Engineer: The binder covers a patch of strands and adjoining loops on a PaaI family thioesterase from Burkholderiaceae. What is that surface like?

Target sequence: MTADTLSILPETDDPTGMAPVPPGYTNLESGGAYFRALGPLYQRRAGDGSIVIAVRVNEDHANVIGVAHGGMLLTFADSAMGLNVHISTSGERMKQSAVTTTLSSEFLSAARMGEWLEAHTRIRRRGKRMMFVDCTLKVGEREVLHASGTFLPI

Starting minibinder, 63 residues: SGEYLSDADIAWMIRGFIAAGAYILNMYETEGKNPKRRAEIIEIAKDLLDDIEDFIENVEEQL

Analyst: The target offers hydrophobic M130, F132, L152 and I154 alongside basic R124, R125, K128 and R129. The binder lays two helices across them, the first mostly making nonpolar contacts and the second bringing acidic side chains to the loop. Every structure and outcome here is a prediction, with no binding measurements behind it.

Engineer: What happens in the first trial, F17A+R37W+I44Y+F55H?

Analyst: It is expected to be a far weaker binder than the start, with no reliable placement on the target. Binder F17 lay against target M130 and F132, R37 hydrogen-bonded to the backbone of target I154, I44 met target R129 and I154, and F55 met target R125. Any of these substitutions could be responsible.

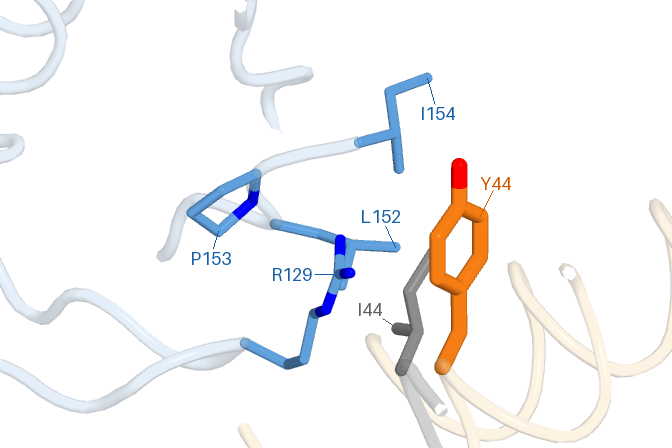
I44Y near R129, L152 and I154, with the old side chain gray, the new one orange and target residues blue. The close-ups each come from a single predicted structure, whose polar contacts are dashed; only those that persist from model to model count as bonds in the text.

Engineer: And M13K+E43D+I44V+D54N?

Analyst: Again we expect a far weaker binder, with no dependable pose. Lysine puts a positive charge where M13 rested on the target's R125 and F132, and valine shortens I44. Either could hurt, but E43, which grazed target R129, and D54, with its backbone hydrogen bond to target R125, change too.

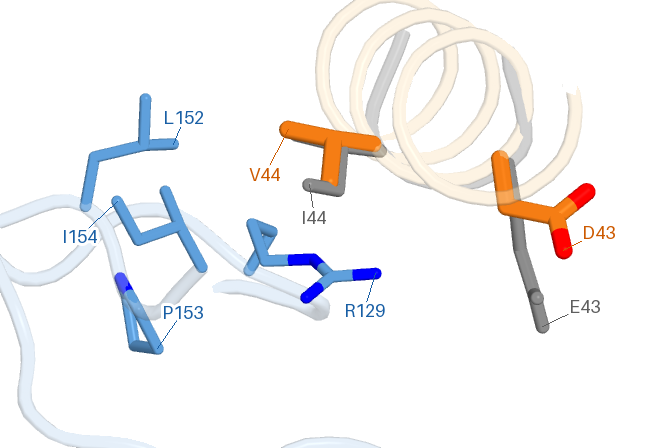
I44V and E43D near target R129, L152 and I154.

Engineer: How does L5V+G16K+A20M+E43H fare?

Analyst: A far weaker binder is expected, and its position is uncertain. In the first helix, G16 sat close over the target's T102, M130, F132 and T150, while A20 touched target M130. Long side chains may not fit there, though neither is isolated. L5 and E43 had only glancing contacts.

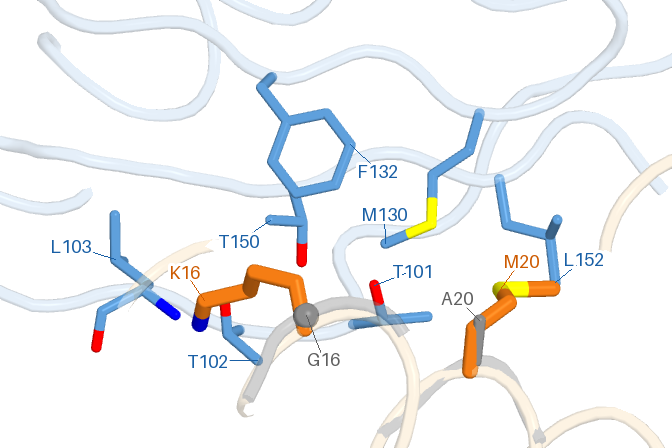
G16K and A20M laid onto the earlier design's pose, near target T101, M130, F132 and T150.

Engineer: What about D47N?

Analyst: That is expected to be a weaker binder. In the second helix, D47 formed salt bridges with the target's K128 and R129. Asparagine still touches both and hydrogen-bonds to R129, but it is neutral, which suggests that the charge matters.

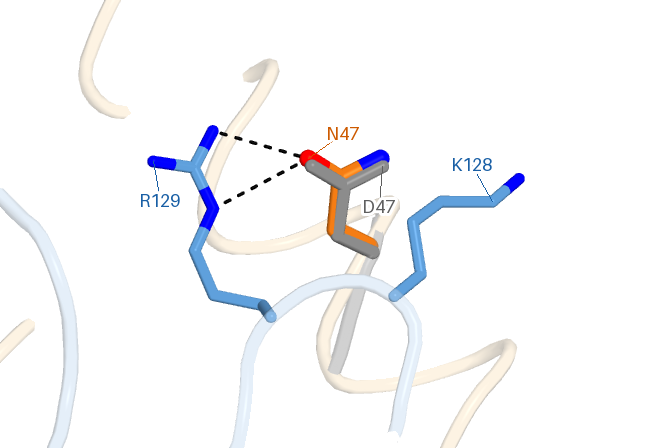
D47N beside target K128 and R129.

Engineer: What does A11D do?

Analyst: It is expected to make a stronger binder, and it becomes the running best. Neither residue at this first-helix position keeps contact with the target, and binder D54 loses its backbone hydrogen bond to target R125, so the contacts don't explain the gain.

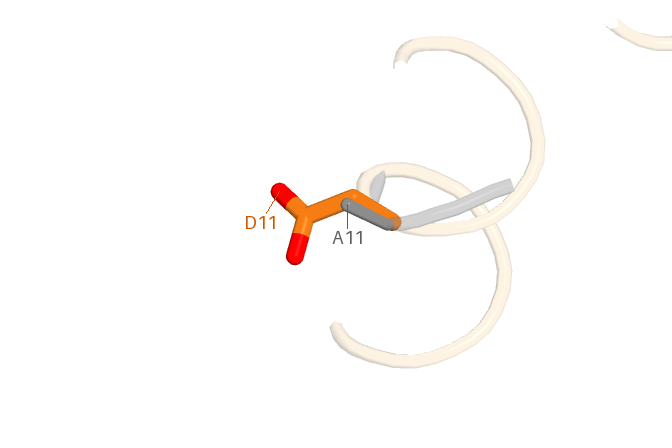
A11D, with no target residue close enough to be drawn.

Engineer: With A11D in place, what about G16H?

Analyst: Expect a far weaker binder, with no trustworthy pose. Glycine has no side chain, which lets the helix lie close to the target's M130, F132 and T150. A histidine ring probably has no room there, and this substitution suffices on its own.

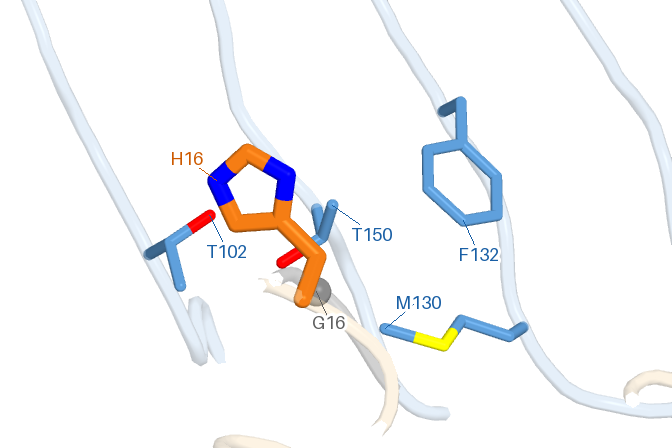
G16H among target T102, M130, F132 and T150.

Engineer: Where does A19L+M27A+D51E+F55Q land?

Analyst: It is expected to be a far weaker binder than the running best, and it finds no convincing placement. D51 hydrogen-bonded to the backbone of target K128, R129 and M130, an arrangement that longer glutamate might upset. But A19, M27 and F55 touched target T101, I154 and R125 respectively, so the cause is unresolved.

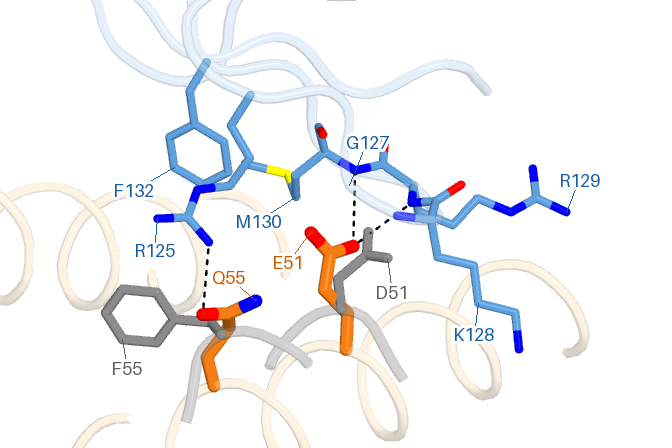
D51E and F55Q near target R125, K128, R129 and M130.

Engineer: And D47P?

Analyst: Proline is expected to give a far weaker binder. It still touches target K128 and R129 but forms no salt bridges, and it may distort the helix. Binder I44 gains a backbone hydrogen bond with target R129, while M27 and R37 let go of target I154 and F55 leaves target R125.

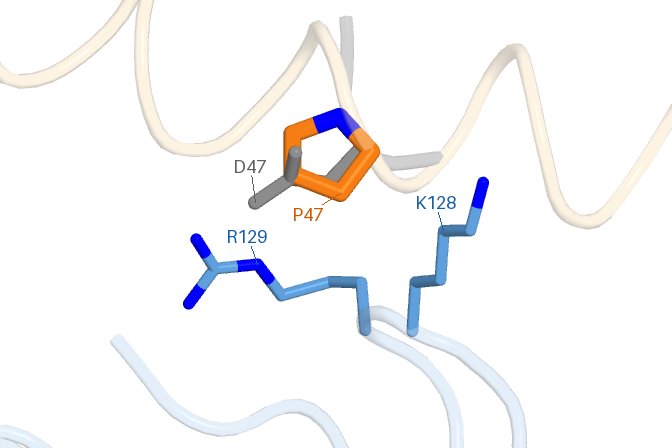
D47P beside target K128 and R129.

Engineer: What comes of F17Y?

Analyst: We expect about as strong a binder as the running best, which stays unchanged. Tyrosine keeps the ring against the target's M130 and F132, and the hydroxyl seems tolerated, although binder W12 loses touch with target T150.

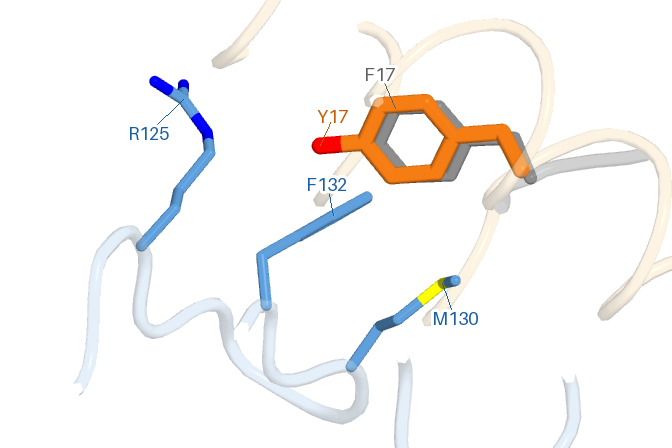
F17Y near target R125, M130 and F132.

Engineer: How about D54E?

Analyst: An equally strong binder, more or less, is expected, and the substitution is not kept. Both acids only brush the target's R125, so the extra length apparently adds little.

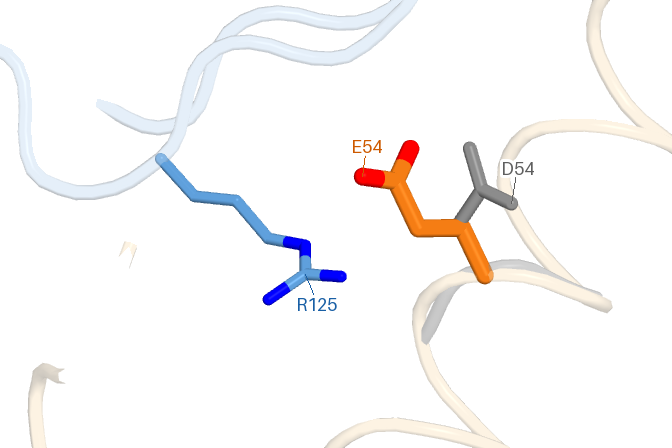
D54E beside target R125.

Engineer: And N58H?

Analyst: This is expected to be a stronger binder, and it joins A11D in the running best. Late in the second helix, asparagine hydrogen-bonded to target R125. Histidine keeps that bond and also rests against the arginine, which plausibly explains the gain. Binder I44 also picks up target L152.

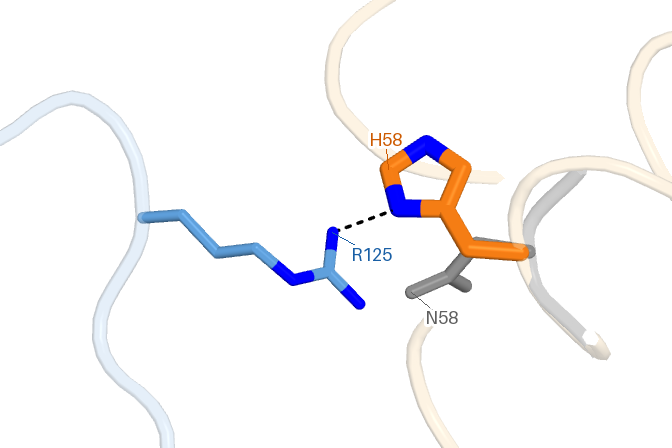
N58H beside target R125.

Engineer: What follows from E3H+G16F+A19H+D54W?

Analyst: A far weaker binder is expected. F16 makes broad contact, including with target F151 and L152, and H19 still meets target T101. However, binder W12 comes away from target R124 and V133, and F17 from target F132, as if the added bulk displaces the helix. E3's salt bridge to target R124 and D54's backbone hydrogen bond, present again in the running best, also go, so no substitution takes sole blame.

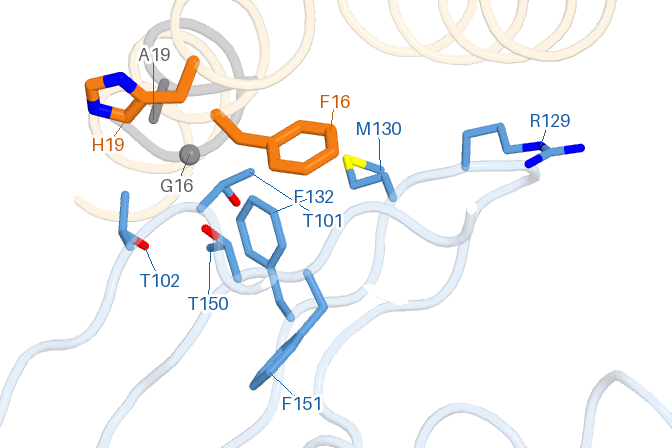
G16F and A19H near target T101, M130, F132 and T150.

Engineer: What of A20L+D47E+D50L+D54Q?

Analyst: That set is expected to be a weaker binder. E47 forms salt bridges with target K128 and R129, but L50 gives up D50's bridge to K128, and Q54 only skims target R125. L20 adds target T101, while binder M27 and R37 lose target I154. Lost charge and crowding are both plausible causes.

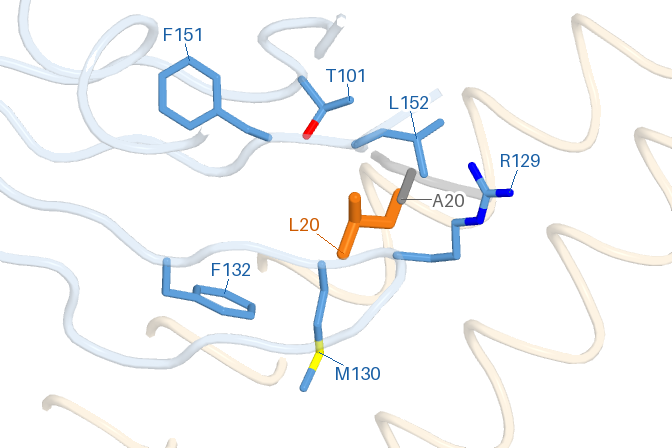
A20L near target T101, M130 and L152.

Engineer: How does R15K+A22R+K33E+K46E compare?

Analyst: It is expected to be a stronger binder, and all four substitutions enter the running best. Position 15 grazes target T102 before and after, the others make no lasting contact, and binder E3 loses its salt bridge to target R124. The contacts offer no explanation. A more negative net charge might suit this basic patch, but that is conjecture.

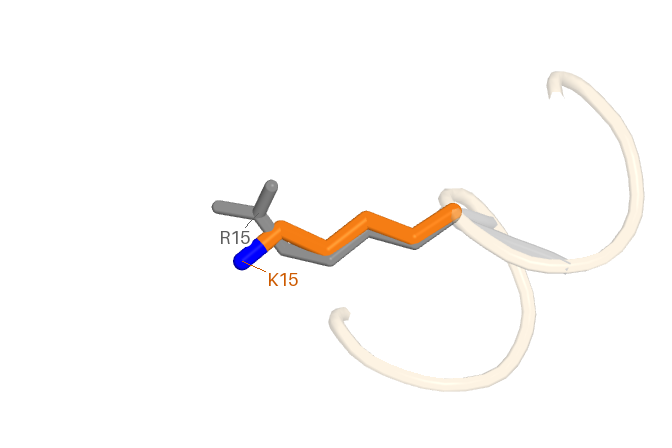
R15K, with no target residue close enough to be drawn.

Engineer: And A20V+D47M+D50G+F55T?

Analyst: Here we expect a far weaker binder. M47 and G50 forfeit the salt bridges to target K128 and R129, and new bridges from binder E3 and D54 apparently don't compensate. T55 trades a ring contact with target R125 for a hydrogen bond. V20 adds target T101, while binder Y23 and I24 lose target L152. These effects can't be separated.

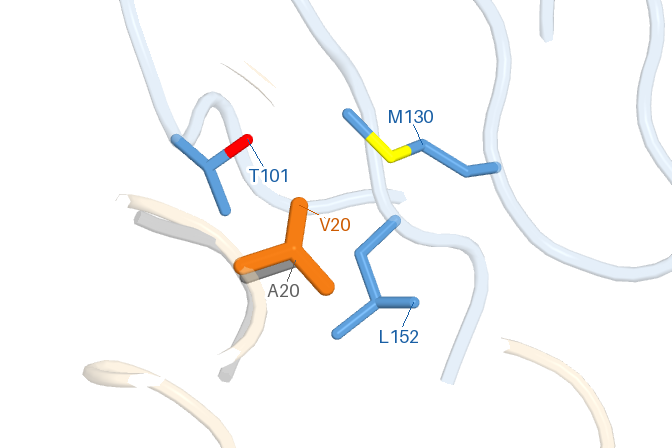
A20V near target T101, M130 and L152.

Engineer: What does A20D do?

Analyst: It is expected to yield a weaker binder. Aspartate gains a hydrogen bond to target T101, but places a charge against hydrophobic M130 and L152, and binder L48 loses its contact with target M130. Both size and charge may count against it.

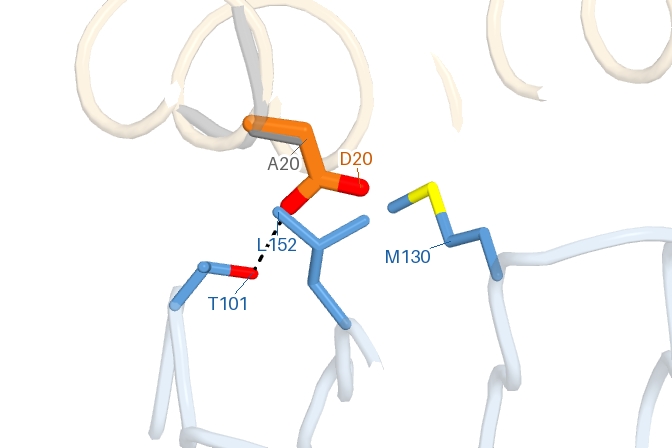
A20D near target T101, M130 and L152.

Engineer: Which design is best overall?

Analyst: The one carrying A11D+R15K+A22R+K33E+K46E+N58H. It is expected to be a far stronger binder than the start, and its interface is predicted with confidence.

Final sequence: SGEYLSDADIDWMIKGFIAAGRYILNMYETEGENPKRRAEIIEIAEDLLDDIEDFIEHVEEQL

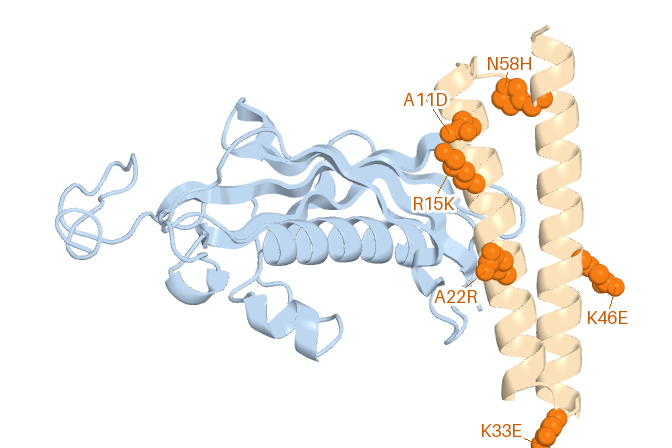
The final complex, with the target pale blue, the binder pale orange and side chains that differ from the start as orange spheres.

Engineer: So what does this target want from a binder?

Analyst: The predictions favor nonpolar and aromatic side chains over the strands. Binder W12, M13 and F17 surround target F132, with tyrosine tolerated at 17, while Y23, I24, M27 and I44 cover target L152 and I154. Between them, they favor tiny G16 and A20. Every variant enlarging either fares worse, though only G16H and A20D isolate the effect.

At the basic residues, the predictions favor acids: binder D9 at target R124, D47 and D50 at target K128 and R129, and D51 along that loop's backbone. Binder F55 and H58 lie against target R125, with histidine preferred to asparagine at 58. Positions off the interface can help too, for unclear reasons. The changes to avoid are bulk at binder position 16, bulk or charge at 20, and a neutral side chain at 47, especially proline.